# Reading the interface of a minibinder against a Zoogloea DUF1845 protein

The starting design was a 94-residue helical minibinder, set against a helical surface of a DUF1845 domain-containing protein from Zoogloea. All structures and binding verdicts here were computed, and none was measured.

Target sequence: MNQHEGSARPANRPQRGTRITRTLDLANPRLIGVWKWNFGEVSRRLYEICVFAPTVLREAYPLDELQHLKAYIEQQALKVENMIDWTRSQFDATGLQEGEPGWMEALSADIRTPLAGAYADLFVRADLAIRLLDALWVQQALTDAGHEERTTAMRRAPLKILGETRKAHARCQNSIQALYRQRESSGLL

Starting binder: MKKKLTLEEALEILEEYLIDFPKDAPKAEFYKHVEKIIDKIAEEEGDPEIAEILKKVLKKFVKKNKKDGKKDPKYIWNKFYENAEELLEEELEE

The binder met the target with its first and fourth helices. Along helix 1, glutamates formed salt bridges with basic target residues: E8 with K167, E12 with K160, E15 with R166, and E16 with R30, R155 and R156. Binder I19 rested against target G33, V34 and W37. From helix 4, K74 and E82 paired with target E41 and R45, N78 hydrogen-bonded to target E41 and R166, and Y81 lay over target G163 and R166.

Each trial altered the baseline, meaning the best design up to that point, and was judged against it. Substitutions always refer to the binder.

## Trial 1: E16P+E82Y

Binder E16, in helix 1, bridged target R30, R155 and R156, leaned on L159 and made a backbone hydrogen bond with R30. Binder E82, in helix 4, paired with target R45.

The model rated the variant less likely to bind and could not place it with confidence, so the baseline stayed. Both substitutions removed a negative charge facing arginine, and proline can also distort a helix. Either could have been responsible.

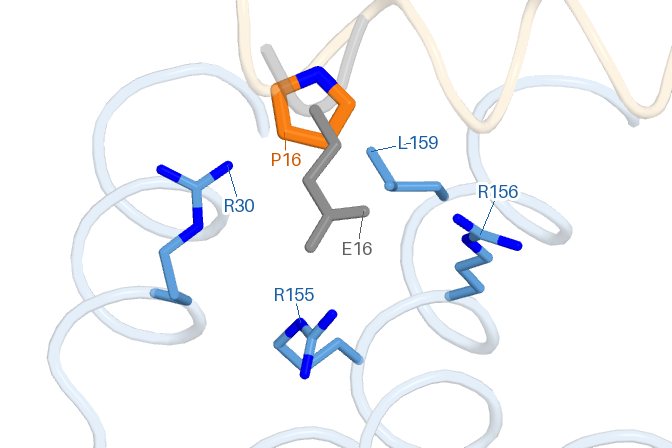
E16P overlaid on the earlier pose near target R30, R155, R156 and L159, with the old side chain gray, the new one orange and target residues blue. The close-ups each come from a single predicted structure, whose polar contacts are dashed; the description keeps to bonds found in a majority of the models.

## Trial 2: W77D

Binder W77, in helix 4, only grazed target R166.

With aspartate there, binding became less likely by the model, and the substitution was dropped. No reliable pose emerged. So slight a contact does not explain the loss, though the large ring may have supported the binder's own fold.

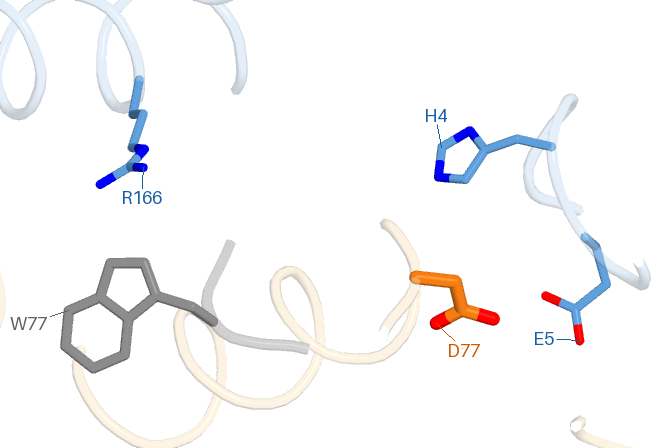
W77D overlaid on the earlier pose, with target H4, E5 and R166.

## Trial 3: I19M+K23E

Binder I19, in helix 1, covered the target patch formed by G33, V34 and W37. Binder K23, in the following loop, had no consistent partner on the target.

This pair was predicted to be less likely to bind and was set aside. Its placement was uncertain. A long, flexible methionine may have fitted the patch poorly, but the charge reversal in the loop could equally have mattered.

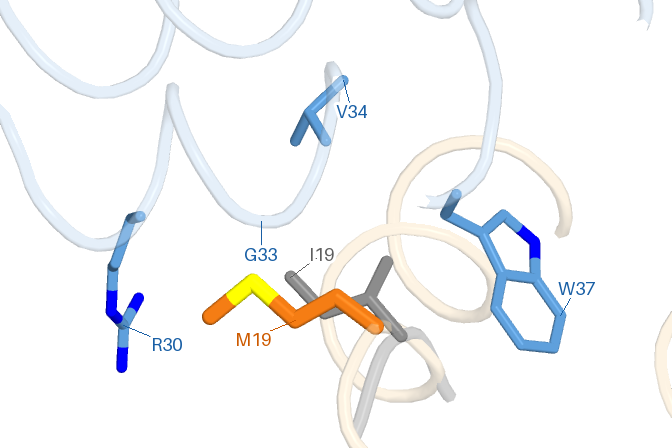
I19M beside target R30, G33, V34 and W37.

## Trial 4: E16M

This time binder E16, with its salt bridges to target R30, R155 and R156 and its contact with L159, was changed alone.

The model judged the variant less likely to bind, leaving the baseline intact. It found no convincing pose. Methionine could in principle still lie against leucine, but it cannot pair with arginines, which suggests that the charge was what this position needed.

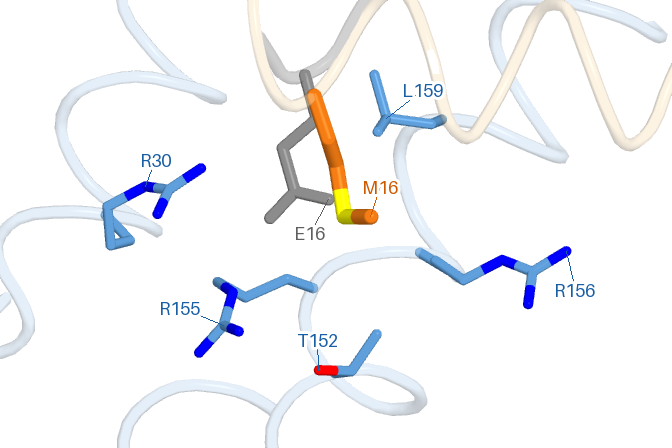
E16M among target R30, T152, R155, R156 and L159.

## Trial 5: K71E

Binder K71 sat in a loop and brushed target H4, E5 and G6, near the start of that chain.

The variant was about as likely to bind as the baseline, by the model, and was not adopted. E71 made no lasting contact with the target. The position was probably too peripheral for its charge to matter.

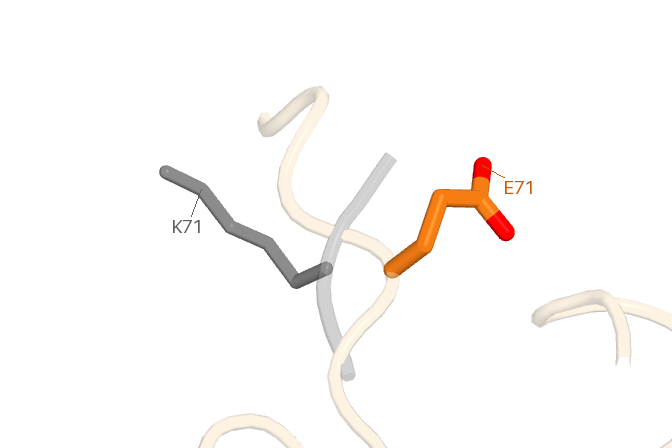
K71E, with the old binder overlaid on the new pose and no target residue close enough to draw.

## Trial 6: I13E+E45S

Binder I13, in helix 1, leaned against target R156, which binder E45 in helix 2 touched only lightly.

The predicted likelihood of binding hardly moved, and the baseline was retained. E13 stayed against target R156 and added a salt bridge to it, while S45 had no regular contact. Since binder E16 already paired with that arginine, another acid may have added little, or the two substitutions may have offset each other.

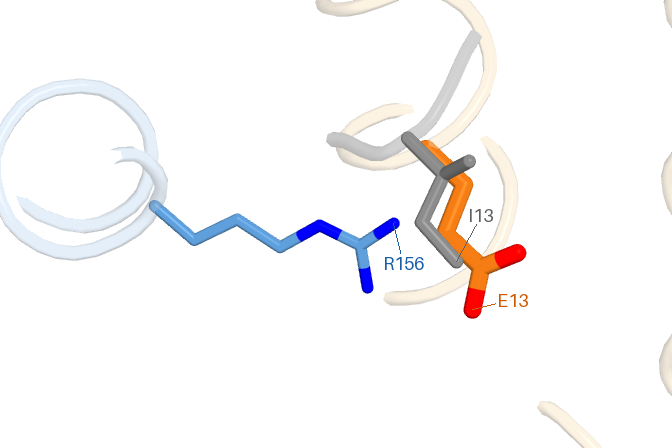
I13E next to target R156.

## Trial 7: D20K+Y81F

Binder D20, in helix 1, was just within reach of target R30. Binder Y81, in helix 4, lay across target G163 and R166.

Together these made the design less likely to bind in the model, and neither was kept. The variant had no dependable pose. Lysine brought a positive charge near an arginine, a plausible source of repulsion, whereas phenylalanine preserved the aromatic ring. The trial did not separate their effects.

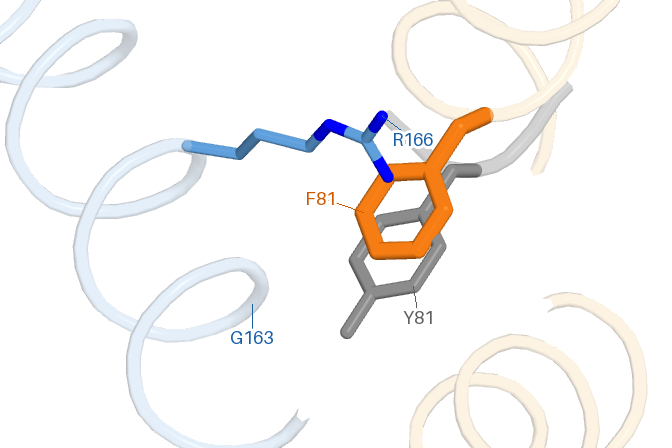
Y81F with target G163 and R166.

## Trial 8: N78V

Binder N78, in helix 4, hydrogen-bonded to target E41 and R166.

By the model, the valine variant was more likely to bind, and it became the baseline. V78 only skimmed target E41, R45 and R166. Elsewhere, binder K74 lost its hydrogen bond to target N38, binder Y81 lost contact with target G163, and binder E15 came close to the like-charged target E41.

These contacts do not account for the gain. Perhaps a compact nonpolar residue fitted this spot more comfortably, and the asparagine's hydrogen bonds had been worth little.

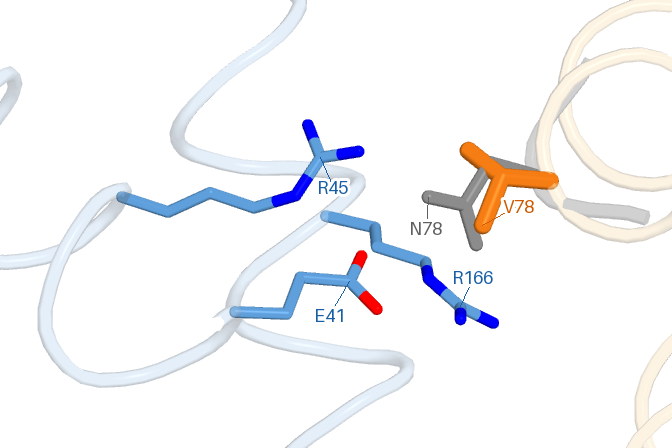
N78V facing target E41, R45 and R166.

## Trial 9: V78Y

The newly installed binder V78 made only light contact with target E41, R45 and R166.

Tyrosine left the design far less likely to bind, according to the model, so valine remained. The complex could not be modelled confidently. Both asparagine and valine are much smaller, which suggests that the ring crowded the space between the two proteins.

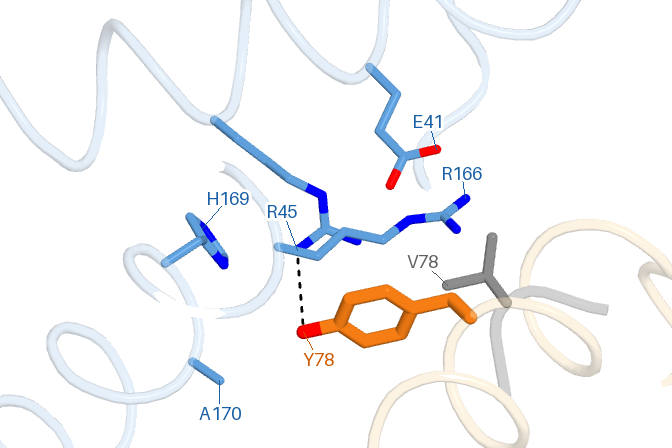
V78Y with target E41, R45, R166, H169 and A170.

## Trial 10: E15D+D20V

Both positions lay in helix 1. Binder E15 formed a salt bridge with target R166, hydrogen-bonded to and rested on W37, and sat near E41. In this baseline, binder D20 formed a salt bridge with target R30.

The model found the variant much less likely to bind, and it was discarded. No pose could be trusted. Aspartate keeps glutamate's charge but is one carbon shorter and might not have reached target R166, while valine could not pair with target R30 at all.

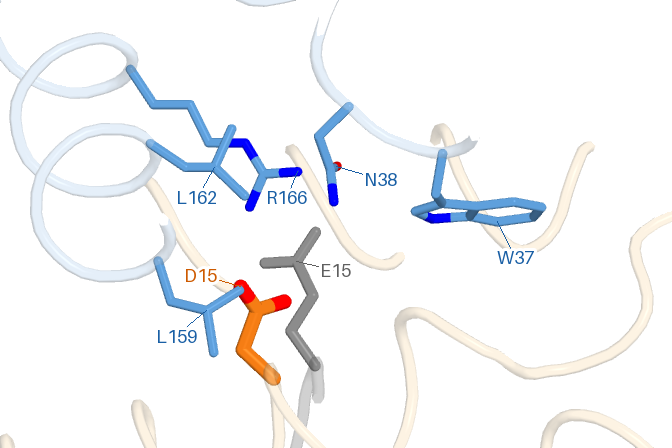
E15D near target W37, N38, L159, L162 and R166.

## Trial 11: E12Y+E15R

Binder E12, in helix 1, lay against target K160 and paired with its charge. One turn along, binder E15 engaged target R166 and W37, with E41 close by.

Binding was far less likely by the model, and the baseline held. The variant's position on the target was unresolved. Removing one acid and turning another into a base probably spoiled the charge match with this basic surface, although the share of each is unknown.

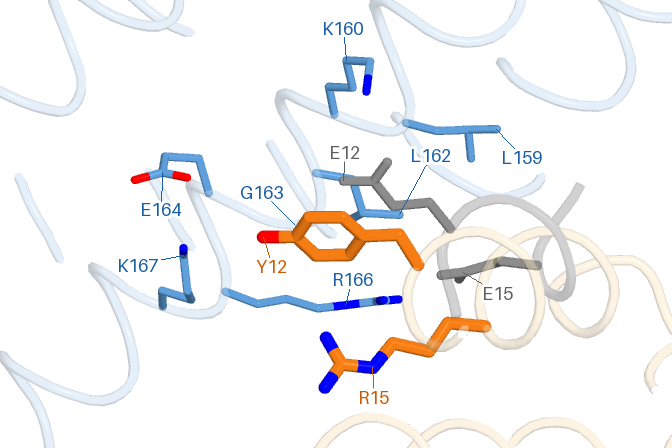
E12Y+E15R overlaid on the earlier pose, with target residues including L159, K160, R166 and K167.

## Trial 12: I19P+P73A

Binder I19 still covered target G33, V34 and W37, while binder P73, in helix 4, just reached W37.

This design was far more likely to bind, by the model, and took over as the baseline. P19 sat against target G33 and W37, and A73 now rested on W37 too. Binder E15 gave up its contacts with target W37, moved clear of E41 and settled against L159 and L162. Binder E16 gained packing against target R30.

Proline is often tolerated better near a helix end, and its compact ring may have suited the surface beside glycine and tryptophan. Alanine may have let helix 4 sit more snugly. Neither was tried alone, so the credit belongs to the pair.

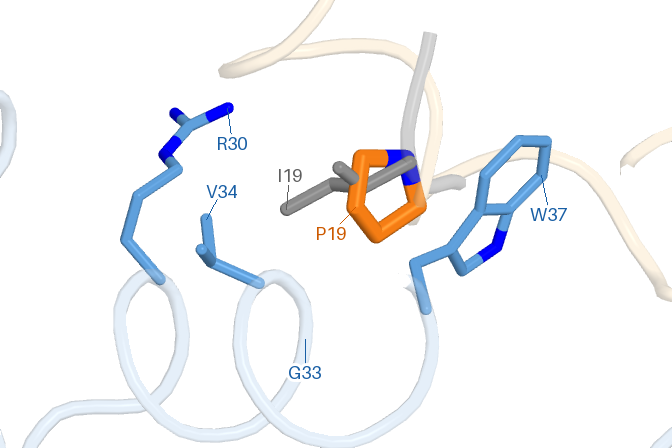
I19P beside target R30, G33, V34 and W37.

## Trial 13: E16Q+F30D

Binder E16 now lay against target R30 and L159 and bridged R155 and R156. Binder F30, in helix 2, touched target W37.

The predicted chance of binding fell sharply, and the pair was rejected. The model offered no firm placement. Glutamine has glutamate's shape without its charge, so the result fitted the earlier losses at position 16. However, replacing phenylalanine with aspartate could also have disrupted the tryptophan contact or the binder's core.

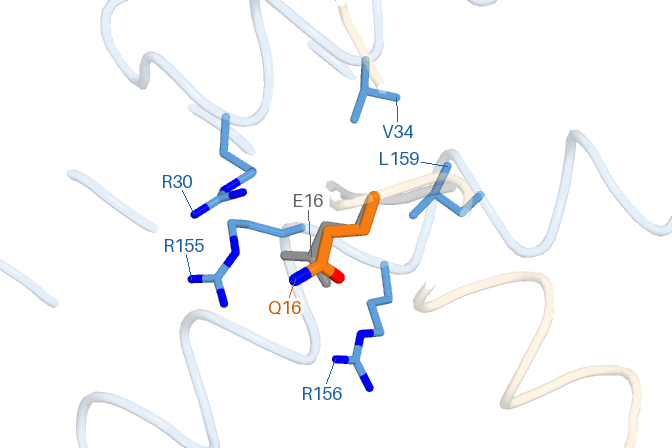
E16Q overlaid on the earlier pose near target R30, V34, R155, R156 and L159.

## Trial 14: F21I+E86D

Neither binder F21, in the loop after helix 1, nor binder E86, in helix 4, had a persistent contact with the target.

The model considered the variant more likely to bind, and both substitutions were carried forward. I21 made a backbone hydrogen bond with target W37, while D86 stayed out of contact. Binder K23 now lay against target W37 and hydrogen-bonded to the backbone of K36, whereas binder F30 and W77 no longer rested on that tryptophan. The loop may have settled closer to the target, though a contribution from E86D cannot be excluded.

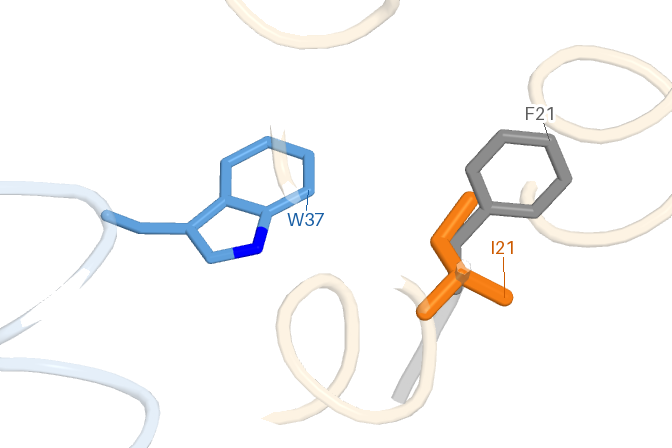
F21I next to target W37.

## Trial 15: I37L+Y81W

Binder I37, in helix 2, made no regular contact with the target. Binder Y81, in helix 4, rested on target R166.

With both changes the design was more likely to bind, by the model, and replaced the baseline. L37 remained away from the interface, while W81 covered target G163 as well as R166. A broad ring can fill the space above a glycine and lie along an arginine, which may explain the gain. An internal effect of I37L was also possible.

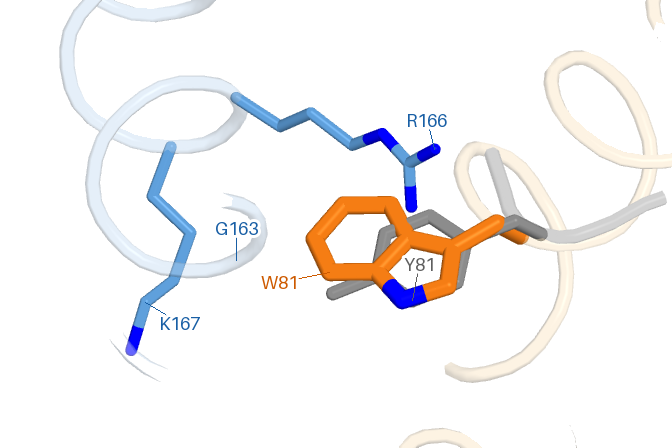
Y81W with target G163, R166 and K167.

## The final design

The best design overall came from trial 15 and carried I19P+F21I+I37L+P73A+N78V+Y81W+E86D. The model placed it confidently and rated it far more likely to bind than the starting design.

Final binder: MKKKLTLEEALEILEEYLPDIPKDAPKAEFYKHVEKLIDKIAEEEGDPEIAEILKKVLKKFVKKNKKDGKKDAKYIWVKFWENAEDLLEEELEE

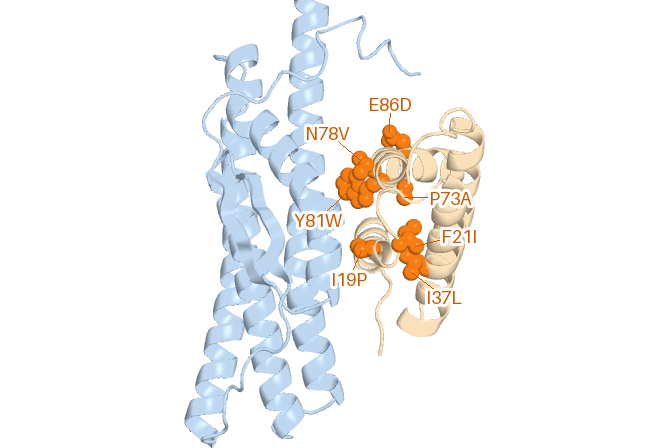
The whole final complex, with the target pale blue, the binder pale orange and the side chains that differ from the start as orange spheres.

## What this target wants from a binder

The predictions favored an acidic helix 1 facing the target's basic residues. In the final model, binder E8 paired with target K167, E12 with K160, E15 with R166, E16 with R155 and R156, and D20 with R30. The evidence was clearest for glutamate at position 16, the only one of these changed alone.

They also favored close packing around target W37, supplied by binder L18, P19, K23 and K74, along with a backbone hydrogen bond from I21. Proline at 19 and alanine at 73 were favored as a pair. On helix 4, the preferred designs had a compact valine at 78 and a broad aromatic ring at 81 over target G163 and R166. Binder K74 and E82 kept their salt bridges to target E41 and R45, though neither was tested alone.

The predictions argued against a bulky ring at binder position 78, aspartate in place of W77, and variants that neutralized, reversed or shortened the interface acids of helix 1. Extra negative charge at positions 13 and 71 brought no evident predicted benefit.